The starting design is a 71-residue minibinder that lays two helices and their connecting loop across the strands and loops of its target, a DUF2190 family protein from Oscillospiraceae. The structures and every effect on binding described here are computed predictions, not measurements.

Target sequence: METAMNGYAENAATFACTAETEPGMPVMVTDSGAVTKAEGTFCGVVLSWRDGFAAVQLNGYVSLPYSGTKPNVGYQVLTADADGNIKAEAAGTAGLQRLVVDADSTHVGFIL

Starting binder: SPERRRQLESLLRDNLLYQRATQEIIDKFEKALRNGAKQPASARQAVRVKRQDLREARQEERIIRRALARA

Predicted starting complex, target first:
């Protein structure tokens, strides 16, 4: 099933991003409409970077490495840490909730 | 049952938090548009994408609230 191609056209967009940013990096939009590496709340995940622009996935399924305790399935507040890893915050923490659909020993799968 | 009601109340709370967070993302892209976003078509697409997510979450909210009314 080739869902990524349709997701890119419908679920992704290109933003200015002056720093070279690896695929899989969580990012957040700035006041000028560029994106930068997130530390904390993020709006999307980089698919590719080229020449000062990032293609950013804005919704849909992603699977990214996590730090700390393995996230639980269900709604969890997810943040990006300083290294770009996902962290599930403690229950009751205010913040951006996302639906975690699976996790293994290294990666958390969730809906943006 | 009291257990089912507690489960539904937790789901509703999580859904409402998700809606608020989704709206906050929309607000950031809309602020960027007001500030003359460098990539305005991309920012408008982000708003459209997240507004669809919000509509779906509101549909889920209605289902949860109906279940709570019967609990």
């Amino acid at each position: 099933m080739e869902t990524a191609m349709n997701g890119y056209a419908e679920n992704a967009a290109t933003f200015a991003c002056t720093a070279e940013t690896e695929p899989g990096m969580p990012v957040m939009v700035t006041d000028s409409g560029a994106v930068t590496k997130a530390e904390g709340t993020f709006c999307g995940v980089v698919l590719s970077w080229r020449d000062g622009f990032a293609a950013v996935q804005l919704n849909g399924y992603v699977s990214l490495p996590y730090s700390g305790t393995k996230p639980n399935v269900g709604y969890q507040v997810l943040t990006a840490d300083a290294d770009g890893n996902i962290k599930a915050e403690a229950a009751g923490t205010a913040g951006l909730q996302r639906l975690v659909v699976d996790a293994d020993s290294t990666h958390v799968g969730f809906i943006l | 049952s009291p257990e089912r009601r507690r489960q539904l109340e937790s789901l509703l709370r999580d859904n409402l938090l998700y809606q608020r967070a989704t709206q906050e993302i929309i607000d950031k892209f809309e602020k960027a548009l007001r500030n003359g976003a460098k990539q305005p078509a991309s920012a408008r697409q982000a708003v459209r994408v997240k507004r669809q997510d919000l509509r779906e979450a509101r549909q889920e909210e209605r289902i949860i609230r109906r279940a709570l009314a019967r609990a």

Along helix 1, binder D14 and Y18 rest on target Y75, L17 on target Q97, and A21 on target L96. Binder I25 and F29 then cover a hydrophobic patch made of target F15, V29, C43 and L96, and binder K31 forms a salt bridge with target D31. In the loop, binder K38 makes a main-chain hydrogen bond with target S32. Helix 2 runs back past target L58 and N59, with binder S42, Q45 and K50 hydrogen bonding to the target's backbone.

The first step combines I to V at position 25, F to Y at position 29 and K to Y at position 38. The predicted verdict is a severely impaired binder, so the starting design remains the running best. The variant cannot be placed reliably on the target. Shortening one hydrophobic side chain and adding a hydroxyl to its neighbour may spoil the fit around target C43, though the loop edit could also contribute.

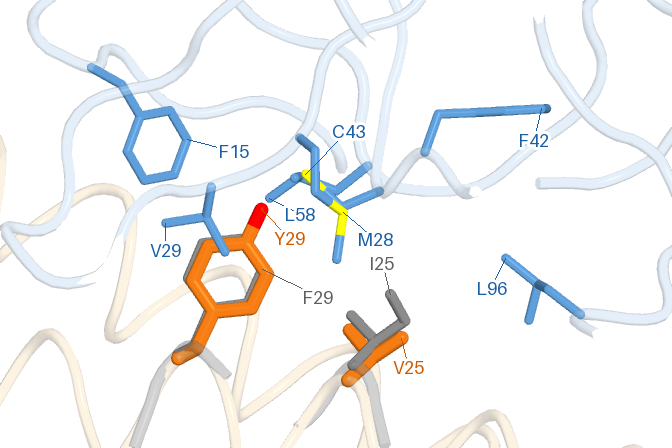
F to Y at position 29 and I to V at position 25, laid onto the earlier pose near target F15, V29, C43 and L96, with old side chains gray, new ones orange and target residues blue. The close-ups each come from a single predicted structure, whose polar contacts are dashed; the text counts only contacts that most of the models share.

Q to I at position 45 appears inconsequential for predicted binding and is not kept. The glutamine on helix 2 hydrogen bonds to the backbone of target A9, E10 and A12, whereas isoleucine leans on target A13. The new nonpolar contact may roughly repay the lost bonds.

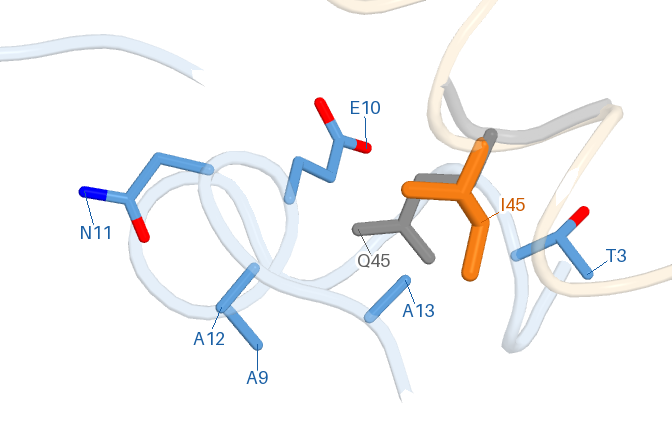
Q to I at position 45, beside target A9, E10, A12 and A13.

Swap in A to L at position 46 and the design is expected to end up a far weaker binder, so alanine stays. Its methyl group sits against target L58, and with leucine no convincing complex emerges. Helix 2 probably lies too close to the target here to admit a large side chain.

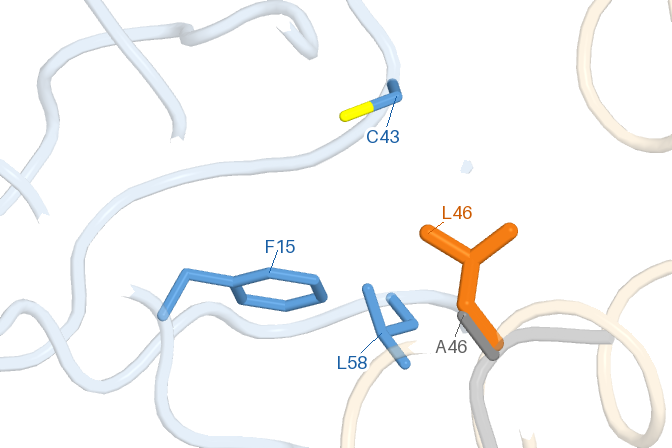
A to L at position 46, with target F15, C43 and L58.

With K to A at position 50, the computed affinity falls sharply, and the edit is dropped. The lysine hydrogen bonds to the backbone of target L58 and L112, and without it the binder's placement becomes uncertain. Its long reach to those backbone groups seems to outweigh any repulsion from the nearby positive charge of target R98.

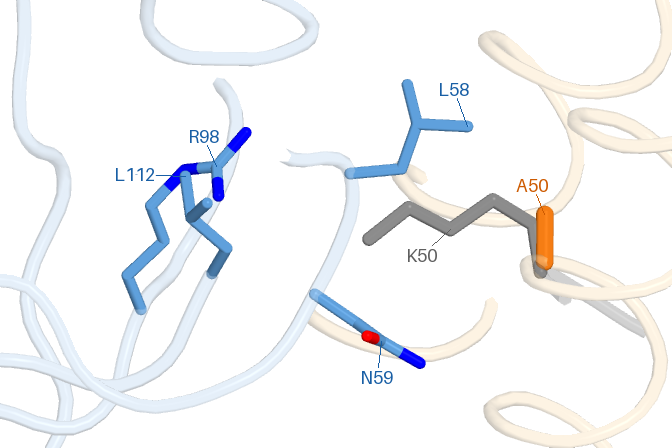
K to A at position 50, with target L58, N59, R98 and L112.

For I to L at position 25, the predicted verdict is an improved binder, which becomes the running best. Both side chains touch target C43, but leucine meets target M28 where isoleucine met L96. Since size and hydrophobicity hardly change, the gain plausibly comes from shape, perhaps helped by leucine's greater comfort in a helix.

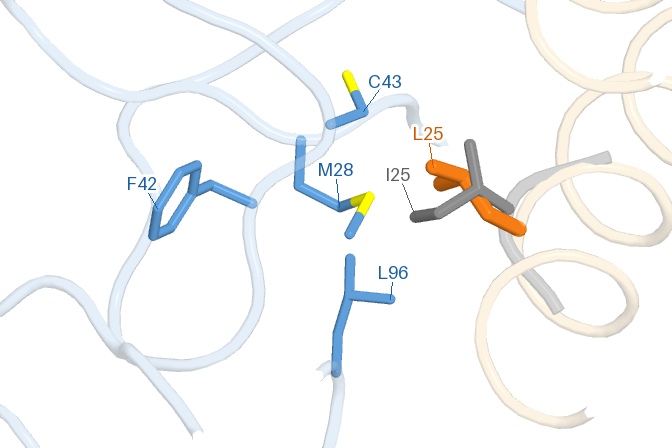
I to L at position 25, among target M28, F42, C43 and L96.

Pairing F to Y at position 29 with D to L at position 53 appears highly detrimental to modelled binding, and neither is kept. No dependable pose results. Binder D53 only grazes target N59 and L112 in the running best, while F29 nestles against target F15, V29 and C43. I suspect the cost of burying a hydroxyl in that patch, although the pair does not isolate it.

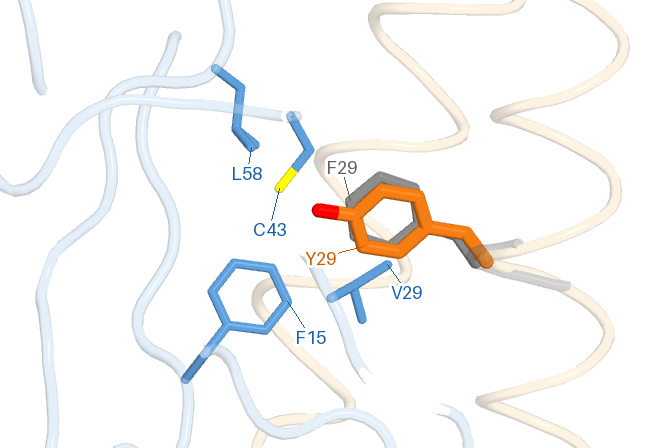
F to Y at position 29, laid onto the earlier pose with target F15, V29, C43 and L58.

Put in A to H at position 37 and the prediction is a much weaker binder, leaving the running best unchanged. The loop alanine just brushes target S32 and G33, while histidine presses on G33 and hydrogen bonds to its backbone. Meanwhile binder L25 loses target M28, K31 loses its packing against target D31, and K38 its bond to target S32. The bulky ring may win its local contact by displacing its surroundings.

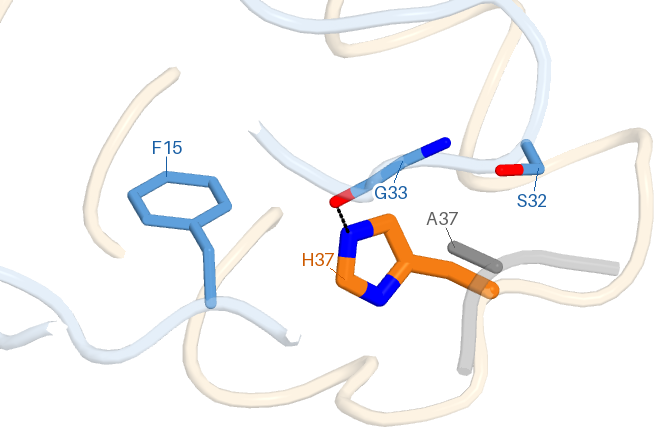
A to H at position 37, near target F15, S32 and G33.

With A to G at position 21, D to S at position 53 and E to L at position 60, the predicted affinity rises, and all three pass into the running best. Glycine retains only a light touch on target L96, serine has no persistent partner in this model, and leucine skims target Y75 much as glutamate did. The contacts do not explain the gain, and no single edit can claim it.

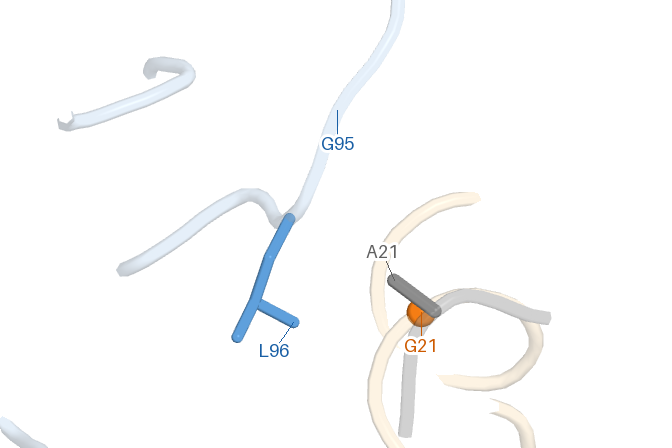
A to G at position 21, opposite target G95 and L96.

Next come Y to P at position 18, T to Y at position 22 and A to H at position 37. The computed verdict is a badly impaired binder, which is set aside. Proline still contacts target Y75 and Q97, and position 22 remains marginal to target L96. Histidine again engages target G33 as the loop's bond to target S32 disappears. It was damaging alone and could suffice here, though proline may also strain helix 1.

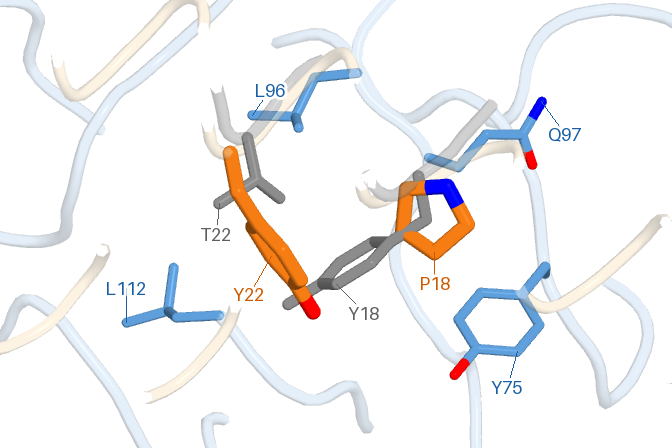
Y to P at position 18 and T to Y at position 22, with target Y75, L96 and Q97.

Together, L to D at position 17, K to H at position 31 and S to L at position 42 appear strongly detrimental to predicted binding and are discarded. Aspartate largely lets go of target Q97, and histidine forfeits the salt bridge to target D31. Leucine lies against target T14 and F53 but cannot replace serine's hydrogen bond to the T14 backbone. Binder N35 and K38 lose their hydrogen bonds too, so the damage may be widely shared.

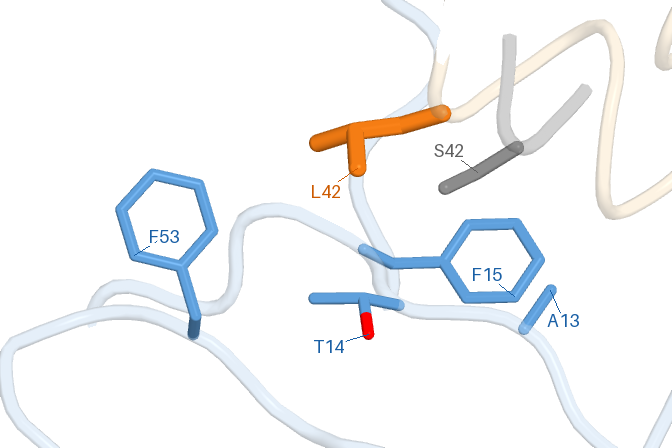
S to L at position 42, with target A13, T14, F15 and F53.

Swap in Y to Q at position 18, K to N at position 31 and A to S at position 37, and the design is expected to bind much like the running best, which stays. Glutamine hydrogen bonds to target Y75, asparagine gives up the salt bridge to target D31, and serine sits as lightly as alanine did. The loop's bond to target S32 also goes. Neither it nor the salt bridge looks indispensable, although new packing, including binder L25 on target L96, may compensate.

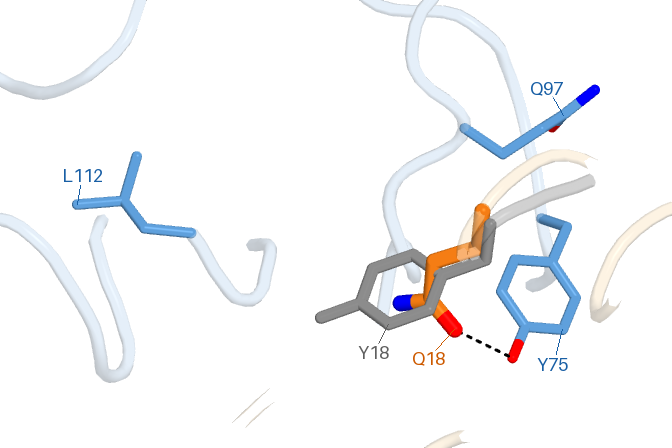
Y to Q at position 18, near target Y75, Q97 and L112.

With L to F at position 11 and L to I at position 17, the modelled affinity falls, so both leucines remain. Position 11 contacts target Y75 before and after, as position 17 does target Q97. The contacts leave the loss unexplained, though isoleucine's lower helix propensity is one possibility.

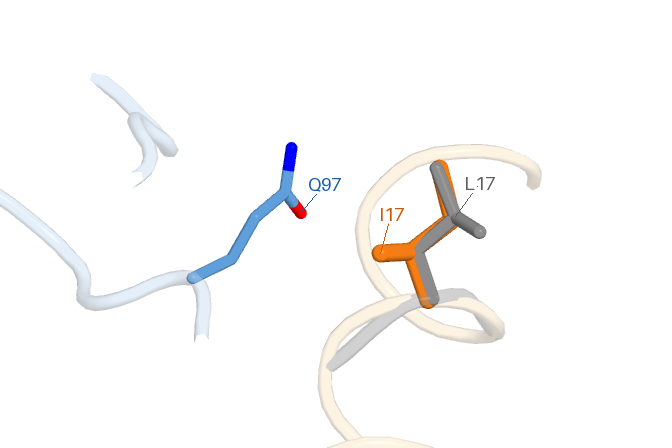
L to I at position 17, beside target Q97.

For Y to A at position 18 with V to I at position 49, the predicted verdict is an improved binder, and both edits join the running best. Alanine still reaches target Y75 and Q97, and binder N15 now lies against Y75 and hydrogen bonds to it. Isoleucine keeps valine's contacts with target L58 and N59 and extends to E10, N11 and A12. Either a closer seat for helix 1 or fuller packing under helix 2 could be responsible.

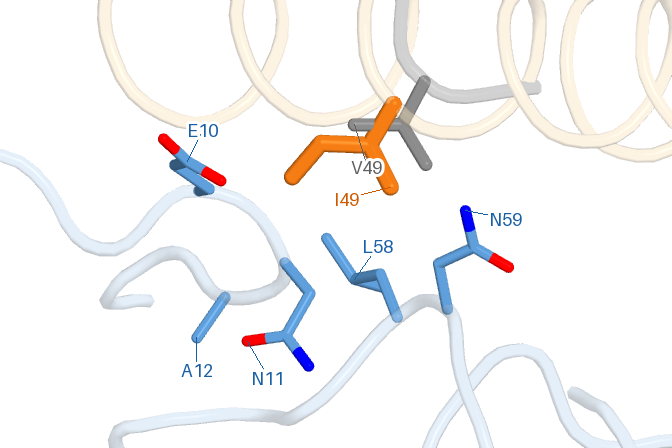
V to I at position 49, among target E10, N11, A12, L58 and N59.

N to K at position 15 appears detrimental to computed binding and is not carried forward. Lysine, like asparagine, touches target Y75 and hydrogen bonds to it. However, binder A18 loses target Q97, and K50 loses its packing on target L58 and trades a backbone bond from target C43 to L112. The longer, charged side chain may hold Y75 only by shifting the binder a little.

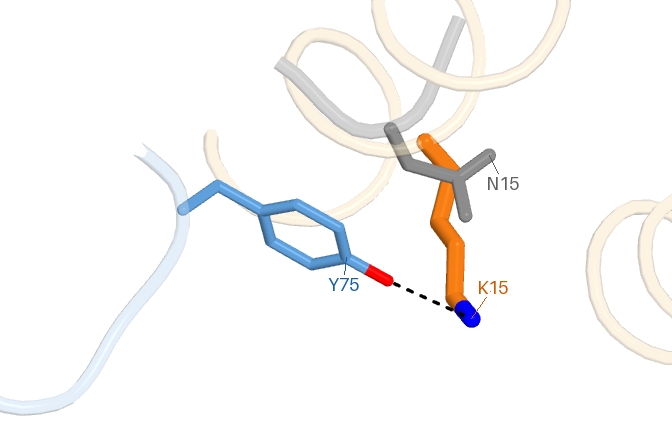
N to K at position 15, beside target Y75.

Bring in D to G at position 14 and K to P at position 38, and the design is predicted to bind about as well as the running best, so neither is adopted. Glycine keeps only a faint contact with target Y75, and proline, which has no amide hydrogen, loses the main-chain bond to target S32. Both contacts seem expendable, perhaps offset by binder L17 regaining target Q97.

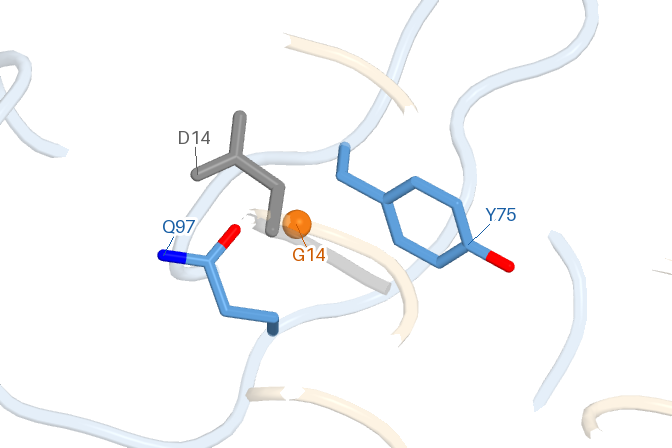
D to G at position 14, with target Y75 and Q97.

With F to Y at position 29, A to Y at position 37 and A to F at position 46, the expected affinity falls steeply, and the running best stands. The variant finds no well-defined seat. Two alanines that lightly touched the target become aromatic rings, and a hydroxyl again arrives by target F15, V29 and C43. Crowding would fit the earlier single edits at 37 and 46, but the blame cannot be divided.

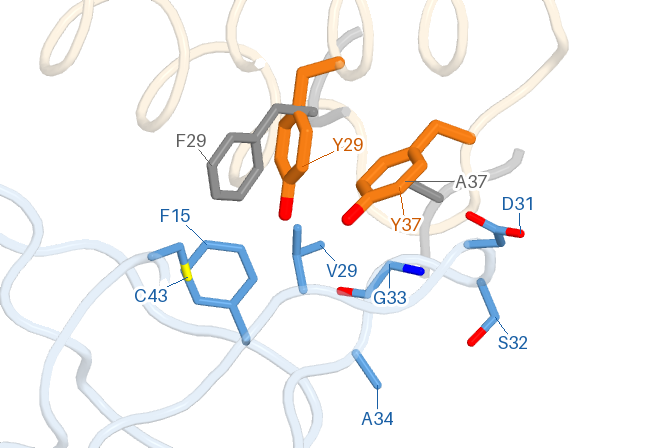
F to Y at position 29 and A to Y at position 37, laid onto the earlier pose near target F15, V29, S32, G33 and C43.

Another step makes D to N at position 14, N to S at position 15 and A to L at position 18. The modelled verdict is an impaired binder, and none is kept. Position 14 stays on target Y75, but serine loses the packing and hydrogen bond that N15 made there, and leucine only skirts target Y75 and Q97. A looser hold around that tyrosine is a reasonable reading.

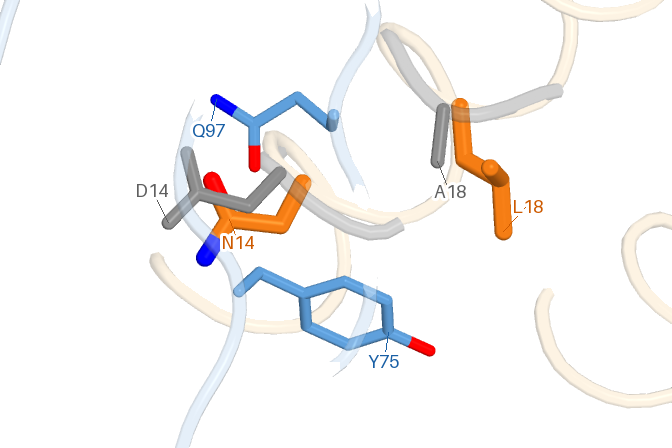
A to L at position 18 and D to N at position 14, with target Y75 and Q97.

G to M at position 21 with K to L at position 38 appears very detrimental to predicted binding, and both are dropped. Leucine preserves the main-chain bond to target S32. Methionine lies on target G95 and L96, where glycine hardly made contact, while binder S42 loses target F15 and Q45 its bond to target A9. The added bulk may prop up helix 1 and disturb helix 2, though methionine is not tested alone.

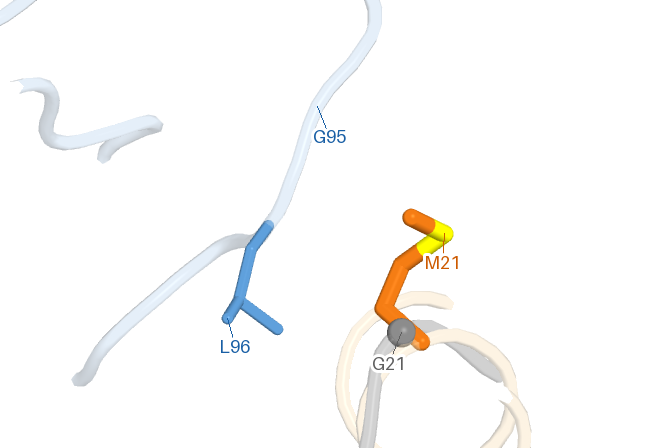
G to M at position 21, opposite target G95 and L96.

Swap in A to G at position 46 and the design is expected to bind much like the running best, which keeps its alanine. By now that methyl only brushes target F15 and L58. Glycine stays marginally in touch with L58, and binder F29 gains a contact there. The position seems to need smallness more than the methyl itself.

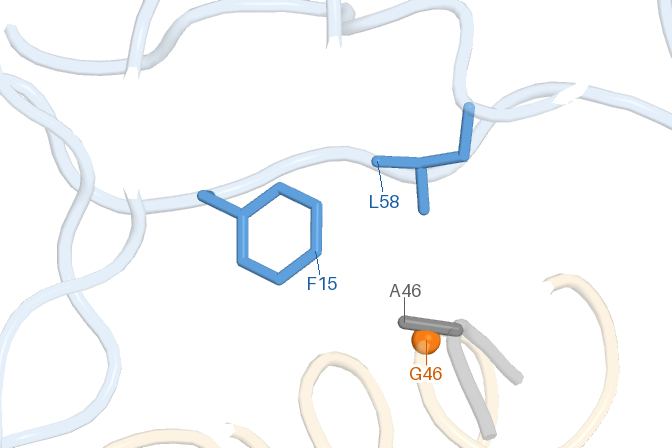
A to G at position 46, with target F15 and L58.

The best design overall carries Y to A at position 18, A to G at position 21, I to L at position 25, V to I at position 49, D to S at position 53 and E to L at position 60. It is predicted to bind far better than the start, with a confidently modelled interface.

Final binder: SPERRRQLESLLRDNLLAQRGTQELIDKFEKALRNGAKQPASARQAVRIKRQSLREARQLERIIRRALARA

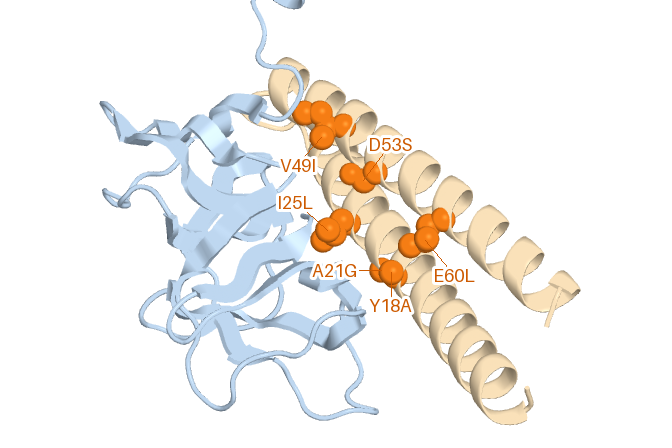
The final complex, with the target pale blue, the binder pale orange and side chains that differ from the start as orange spheres.

The predictions favor a binder that covers the patch around target F15, M28, V29 and C43 with well-shaped hydrophobic side chains, leucine at 25 and phenylalanine at 29. On helix 2 they favor lysine at 50, reaching the target's backbone near L58. Around target Y75 they prefer asparagine at 15 to lysine. Alanine at 18 helps in company with isoleucine at 49, which spans target E10 to A12 as well as L58 and N59. Glycine at 21, serine at 53 and leucine at 60 are likewise supported only as a group, with the serine finally hydrogen bonding to target N59 and the leucine resting on target Y75.

The main thing to avoid is bulk at binder positions 37 and 46, and probably 21, even where it adds contacts. Tyrosine at 29 is also suspect, since every variant carrying it fares far worse, though always alongside other edits. The hydrogen bonds of binder Q45 and K38 and the salt bridge of binder K31 look more negotiable. In these models the target wants snug hydrophobic packing, a lysine anchored to its backbone, and small side chains wherever the two proteins come closest.